Mutational analysis of a minibinder against secondary thiamine-phosphate synthase enzyme

The target was secondary thiamine-phosphate synthase enzyme.

Target sequence: MKWIKIDVSTGSRTQFIDITDRISEEVRRTGVQNGTCFVFTQHTTAGLTINENADPDVVRDILAGLARLVPPVGDYRHAEGNSDAHIKASLMGFSLTIPVIDGRLALGTWQGIYFCEFDGPRNRHVLVGVGGE

Starting minibinder: GEIVEVKFRKVENPISYEELKEFIKGEEFYILINFMEDGTYVGYAVKENGEEKILSKEVLKELLEISEPLEVVFRNKLAKLIEKDGEFYVELN

The predicted pose of the binder on its target:
């Protein structure tokens, strides 16, 4: 299984970027028909999730909910003062495992793959690996 | 309290002050000052609903002219942004 790096430039402090098409392109490029697609972020203030990418209000509501759950002001000890970003990234997680069936990501109709920026703008990246037959 | 000099990063295609007023019109919001890897800072207007817009130092100066000192979120704490002679400072508690 070969791992590749996909660059993701973020333009805001908090932002979900739909990377579904870029991950789908990598699956097609590998020629894997049945297997698994892995996506991994090496960042501690950005995460990965799968959620609805059809109605943009879903992302808006998620970001609003996360901001209320993890406020930017609090009794945080981390010296850099971005603990809210670290917590939000941890709540999303740092990896995704997606089935590959008949040469395609086995995503539901409404599912997209999001890179979740919590401490931007930044030049970020994800690692993508596709394994199987 | 403690005073920190902040140098703001250049913002590409910044929104105008008029655009900021439309963004925040009739809503609760706060200003957040974020630290960047290169040692510079970026300002944001953040609405209660989680929407945010990046702000140039020129727009921040306009905000200061009508609400001095400007209450901001800085390093997870409430603080005050001030401007003197073209330089920006954050005053901590």
């Amino acid at each position: 299984m070969k791992w590749i790096k996909i660059d993701v430039s973020t333009g805001s402090r908090t932002q979900f970027i739909d990377i579904t098409d870029r991950i789908s392109e990598e699956v097609r490029r590998t020629g894997v028909q049945n297997g698994t697609c892995f996506v991994f972020t090496q960042h501690t203030t950005a995460g990965l999730t799968i959620n609805e990418n059809a109605d943009p209000d879903v992302v808006r509501d998620i970001l609003a909910g996360l901001a209320r759950l993890v406020p930017p002001v609090g009794d945080y000890r981390h010296a850099e003062g971005n603990s809210d970003a670290h917590i939000k990234a941890s709540l999303m997680g740092f990896s995704l495992t997606i089935p590959v069936i008949d040469g395609r990501l086995a995503l539901g109709t409404w599912q997209g793959i999001y890179f979740c920026e919590f401490d931007g703008p930044r030049n970020r990246h994800v690692l993508v690996g596709v394994g199987g037959e | 309290g403690e005073i920190v000099e902040v140098k703001f990063r250049k913002v590409e295609n910044p929104i105008s002050y008029e655009e900021l007023k439309e963004f925040i019109k009739g809503e609760e919001f706060y200003i957040l000052i974020n630290f960047m890897e290169d040692g510079t800072y970026v300002g944001y207007a953040v609405k209660e609903n989680g929407e945010e817009k990046i702000l140039s130092k020129e727009v921040l100066k306009e905000l200061l002219e009508i609400s001095e000192p400007l209450e901001v979120v800085f390093r997870n704490k409430l603080a005050k942004l001030i401007e003197k002679d073209g330089e920006f400072y954050v005053e901590l508690n």

All structures and changes in binding described here came from computation, not experiment.

Trial 1. Binder Glu58 was mutated to Lys and Asn76 to Gln, and predicted affinity fell relative to the parent, the best design so far. The variant could not be placed reliably on the target. Helical Glu58 had made no lasting contact, whereas Asn76, in a loop, had hydrogen-bonded to target Asp84 and the backbone of Pro72, Gly74, Gly81 and Ser83. A longer amide may not have fitted this network.

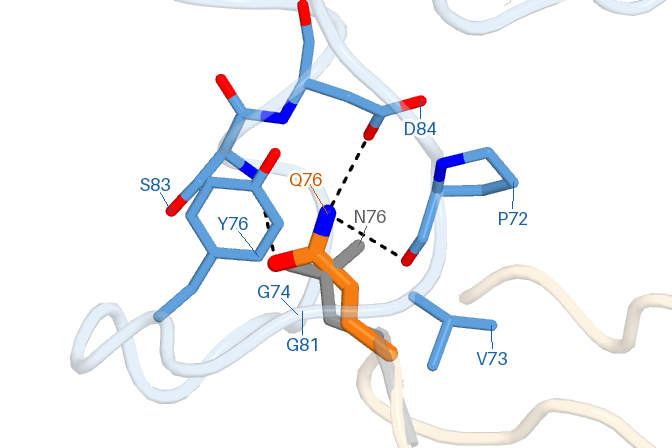
Asn76 to Gln near target Pro72, Gly81, Ser83 and Asp84, with the old side chain gray, the new one orange and target residues blue. Only one of the repeated predictions is pictured each time, with dashes for its possible hydrogen bonds; the discussion ignores those that don't recur across predictions.

Trial 2. Mutating Glu37 to Gln and Asn49 to Asp left predicted affinity essentially unchanged, and the parent was retained. Loop residue 37 lost its salt bridge to target Arg122, while residue 49 still only grazed target Arg60 and Ala64. The salt bridge therefore seemed dispensable, unless Asp49 compensated.

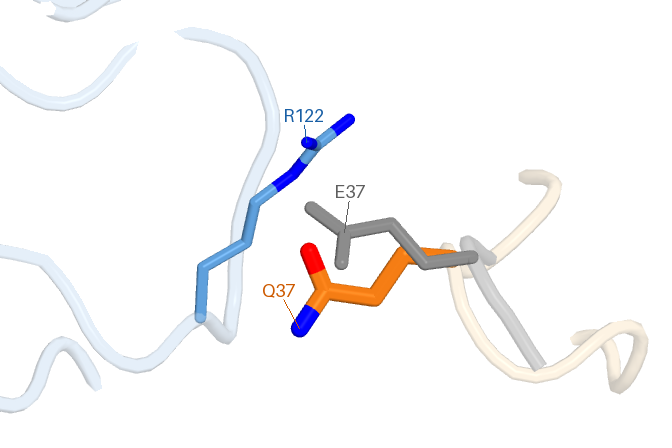
Glu37 to Gln beside target Arg122.

Trial 3. With Tyr44 changed to Phe and Glu65 to Lys, the modelled interface improved greatly, and this variant became the parent. On the third strand, residue 44 gave up a hydrogen bond to the backbone of target Gly120 but stayed against Ser12 and Arg13 and reached Pro121. Binder Asn34 now hydrogen-bonded to that glycine, while Met36 and Val42 gained contact with target Gly120 and Pro121, respectively. Removing the hydroxyl plausibly let this face settle more snugly, although a contribution from residue 65, which had no lasting target contact, could not be excluded.

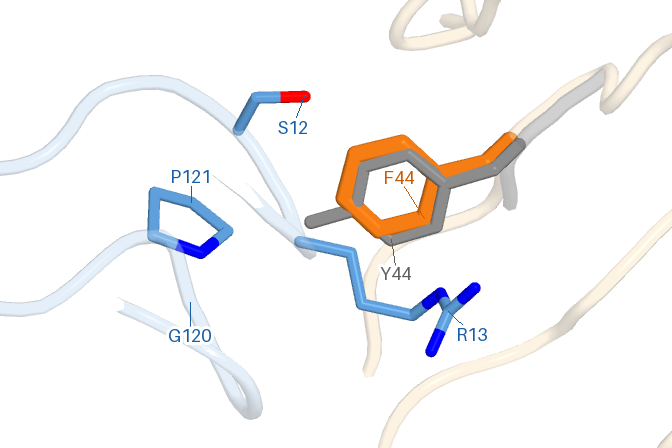
Tyr44 to Phe among target Ser12, Arg13, Gly120 and Pro121.

Trial 4. Predicted affinity decreased sharply when Asn34 was mutated to Pro and Leu78 to Met. No dependable binding mode emerged. Asn34, on the second strand, had hydrogen-bonded to target Asp119 and Gly120, and Leu78 had rested against target Val73. Proline cannot donate hydrogen bonds and tends to disrupt strands, making it the likelier cause.

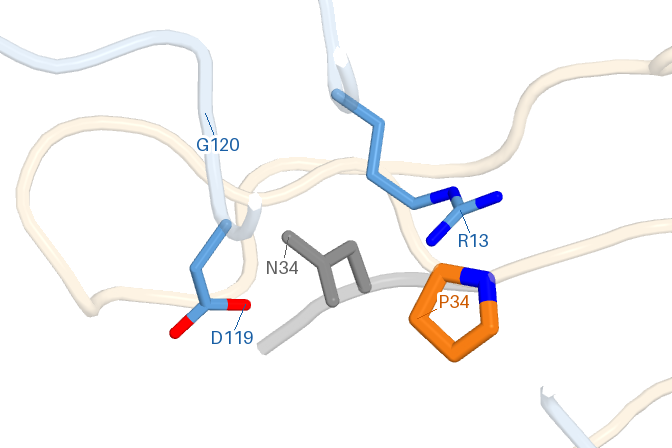
Asn34 to Pro, overlaid on the parent's pose, with target Arg13, Asp119 and Gly120.

Trial 5. The variant carrying Asn34 to Gln and Ser67 to Asp was expected to be a weaker binder. Gln34 still reached target Asp119 and Gly120, but bonded only to their backbone, and binder Met36, Val42 and Phe44 each lost contacts nearby. Since residue 67 did not engage the target, the longer amide may have unsettled this patch.

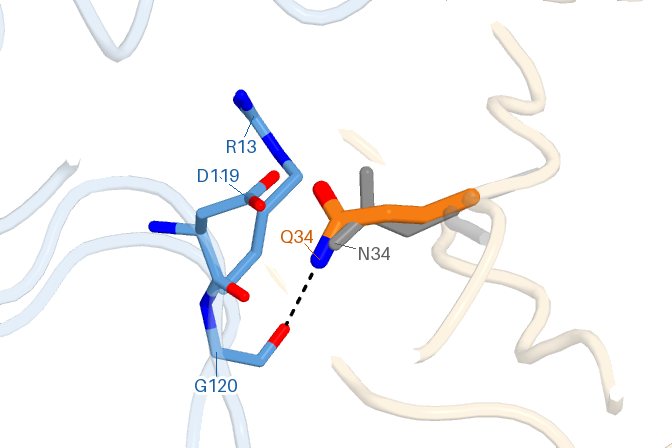
Asn34 to Gln near target Arg13, Asp119 and Gly120.

Trial 6. On mutation of Glu37 to Asp and Ile54 to His, the modelled interface deteriorated. Asp37 preserved the salt bridge to target Arg122, and His54, on the fourth strand, brushed target Gly11 and Pro121 just as isoleucine had. The contacts did not explain the decline.

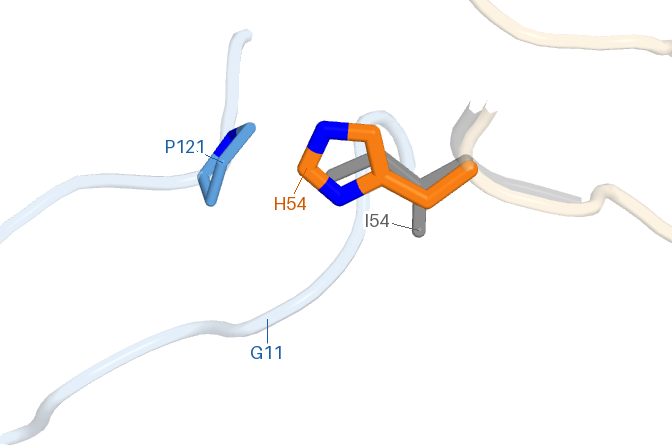
Ile54 to His beside target Gly11 and Pro121.

Trial 7. Phe44 to Trp, combined with Asn76 to Gly, made predicted affinity fall steeply. Trp44 touched the same target residues as phenylalanine, although neighbouring Asn34 and Val42 of the binder lost contacts. Gly76 kept only a backbone hydrogen bond to target Gly74. Loss of the asparagine network was the most evident explanation, but the bulkier ring may have contributed.

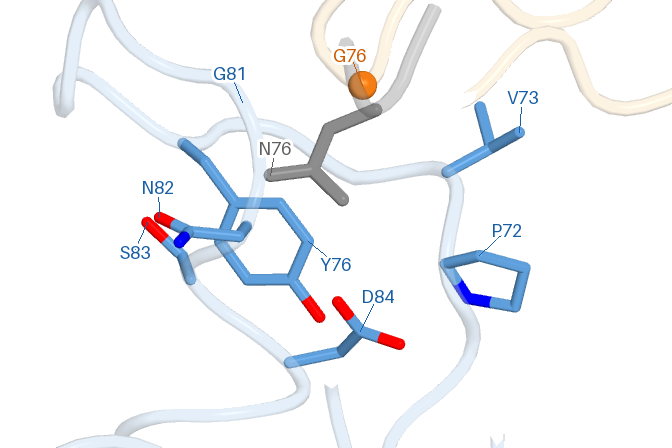
Asn76 to Gly with target Pro72, Tyr76, Gly81, Asn82, Ser83 and Asp84.

Trial 8. Mutating Phe44 to Tyr and Glu52 to Arg gave what was expected to be a much weaker binder. Its position on the target was uncertain. Glu52, on the fourth strand, had hydrogen-bonded to target Ser12 and Thr14 and the backbone of Arg13 and Thr14. Arginine is poorly suited to accepting such bonds and would bring positive charge near Arg13. Restoring tyrosine probably also reversed some of the earlier gain.

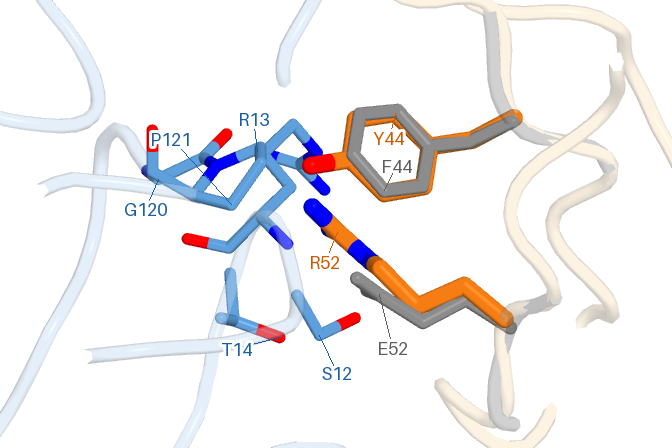
Glu52 to Arg and Phe44 to Tyr, overlaid on the parent's pose, with target Ser12, Arg13, Thr14, Gly120 and Pro121.

Trial 9. Val42 was changed to Tyr and Glu52 to Trp, and the modelled interface deteriorated severely. No trustworthy complex was obtained. Tryptophan could not supply the carboxylate that had engaged target Ser12 to Thr14, and tyrosine may have been too large for the place valine had occupied against target Pro121.

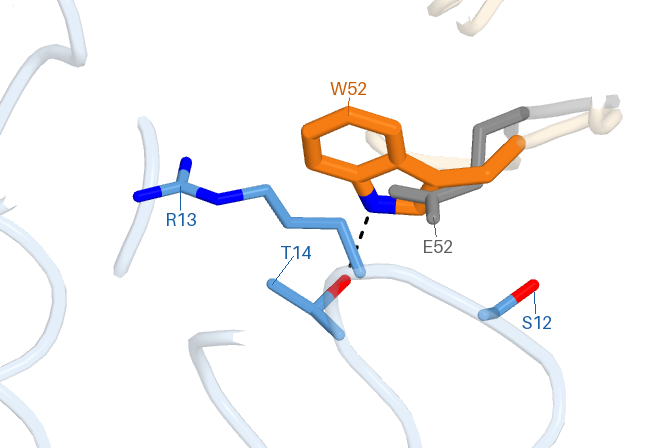
Glu52 to Trp near target Ser12, Arg13 and Thr14.

Trial 10. A large decrease in predicted affinity followed mutation of Asn34 to Lys and Lys77 to Ile. Lys34 formed a salt bridge with target Asp119 but lost the hydrogen bond to Gly120 and lay near the like-charged Arg122. Binder Met36, Val42 and Glu52 also lost contacts, while residue 77 still only skimmed target Val73. As with glutamine, a longer side chain at 34 appeared to disturb its neighbours.

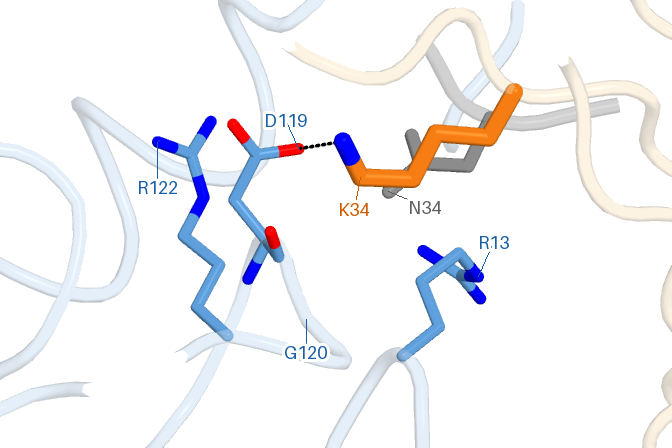
Asn34 to Lys among target Arg13, Asp119, Gly120 and Arg122.

Trial 11. With Phe35 mutated to Tyr and Ile54 to Gln, predicted affinity fell. Phe35, on the second strand, had lain against target Glu80 and made a backbone hydrogen bond to Arg122, whereas Tyr35 hardly reached either. Gln54 lost the light contact with target Pro121. Either added polar group could have loosened the fit.

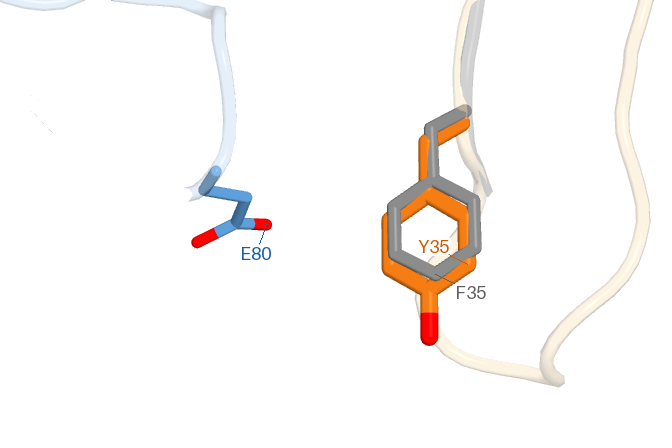
Phe35 to Tyr beside target Glu80.

Trial 12. Replacing both Glu37 and Glu52 with Met caused the modelled interface to deteriorate markedly. Met37 lay against target Arg122 without a salt bridge, and Met52 touched target Arg13 and Thr14 without hydrogen bonds. Because losing the charge at 37 had been tolerated in trial 2, the missing bonds at 52 probably mattered more.

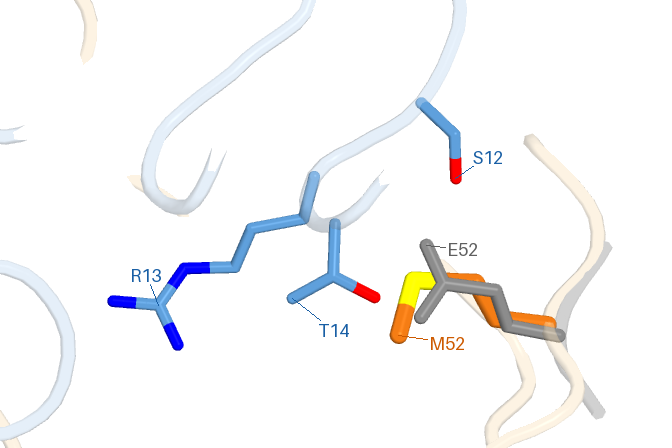
Glu52 to Met with target Ser12, Arg13 and Thr14.

Trial 13. The design with Arg9 to Ser and Phe44 to Leu was expected to be a far weaker binder. Loop residue 9 lost only a glancing contact with target Pro121. Leu44 still met target Ser12 and Arg13 but no longer reached Pro121, and binder Glu52 lost its hydrogen bond to Ser12. Leucine may have been too small to span this site.

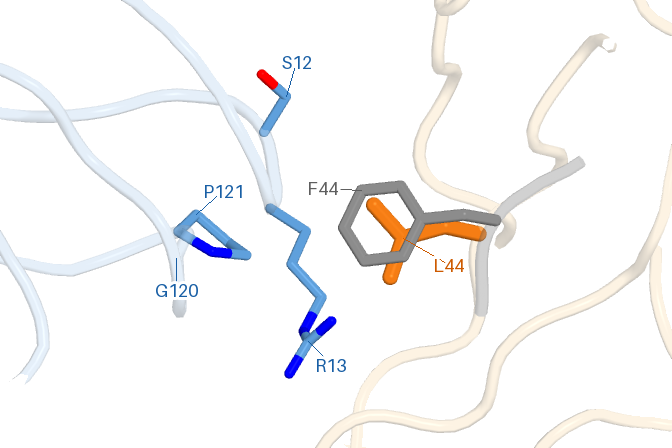
Phe44 to Leu among target Ser12, Arg13, Gly120 and Pro121.

Trial 14. When Lys57 was mutated to Glu and Arg75 to Lys, predicted affinity rose, and both mutations passed into the new parent. Helical residue 57 made no lasting target contact in either form, and Lys75 lay against target Gly81 as arginine had. Binder Met36 gained contact with target Arg122, and Ile54 sat more firmly against Pro121. This suggested an indirect adjustment, attributable to neither mutation alone.

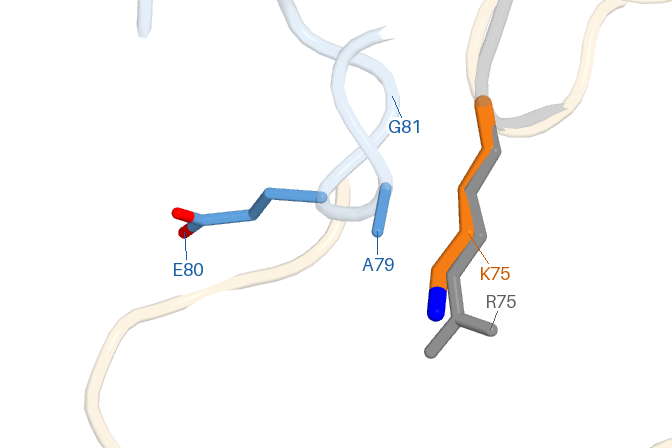
Arg75 to Lys near target Ala79, Glu80 and Gly81.

Trial 15. Mutation of Met36 to Asn and Glu37 to Tyr decreased predicted affinity. Met36, on the second strand, had stretched across target Gly120, Pro121 and Arg122, whereas Asn36 only brushed Pro121. Tyr37 exchanged the salt bridge with Arg122 for simple packing. Losing methionine's long nonpolar surface was the likelier cost.

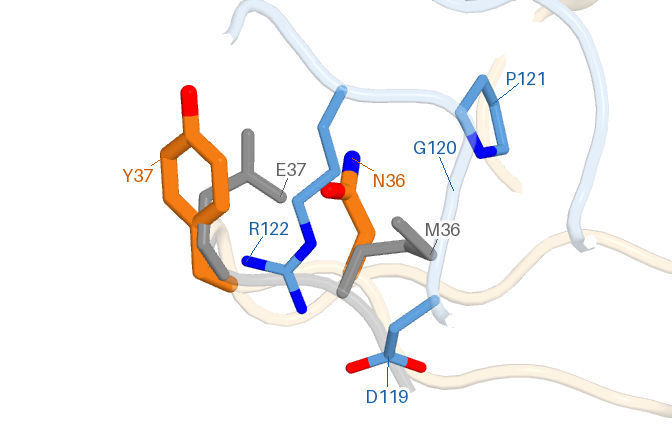
Met36 to Asn and Glu37 to Tyr with target Asp119, Gly120, Pro121 and Arg122.

Trial 16. With Asn49 changed to Thr and Glu52 to Asn, the modelled interface deteriorated. Thr49 remained peripheral, near target Arg60 and Ala64. Asn52 kept hydrogen bonds to target Arg13 and Thr14 but lost the bond to Ser12 and the close packing along this segment. A short, neutral amide seemed only a partial substitute for glutamate.

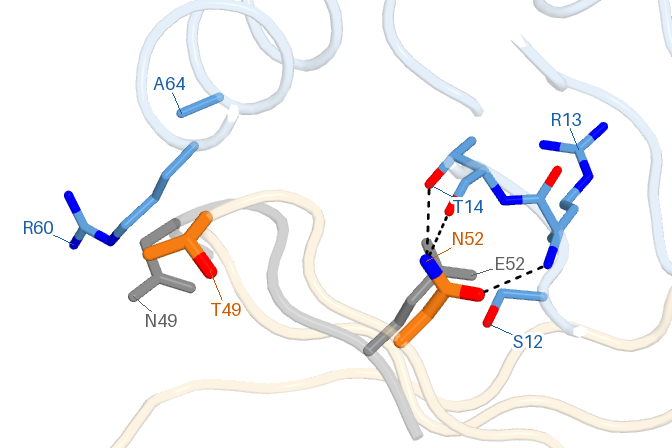
Glu52 to Asn and Asn49 to Thr with target Ser12, Arg13, Thr14, Arg60 and Ala64.

The best design overall came from trial 14 and carried Tyr44 to Phe, Lys57 to Glu, Glu65 to Lys and Arg75 to Lys. Its interface was modelled with confidence, and it was expected to be a much stronger binder than the starting design.

Final sequence: GEIVEVKFRKVENPISYEELKEFIKGEEFYILINFMEDGTYVGFAVKENGEEKILSEEVLKELLKISEPLEVVFKNKLAKLIEKDGEFYVELN

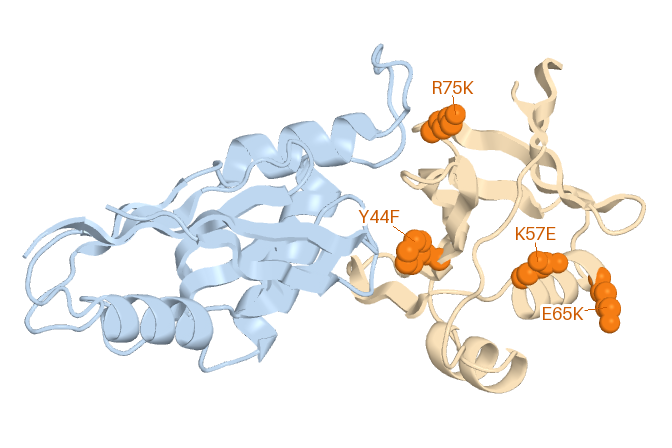
The final complex, with the target pale blue, the binder pale orange and side chains differing from the start as orange spheres.

Although mutations were always tested in pairs, the predictions favored precisely sized polar groups at the binder's main hydrogen-bonding positions: Glu52 against target Ser12 to Thr14, Asn34 against Asp119 and Gly120, and Asn76 against the stretch from Pro72 to Asp84. They also favored nonpolar cover around target Pro121 from Phe44, Met36, Val42 and Ile54, with Phe35 against target Glu80. The salt bridge from binder residue 37 appeared optional. Changes to avoid included proline or longer side chains at 34, a basic or nonpolar residue at 52, resizing residue 76, and replacing Phe44 or its nonpolar neighbours with more polar or differently sized residues.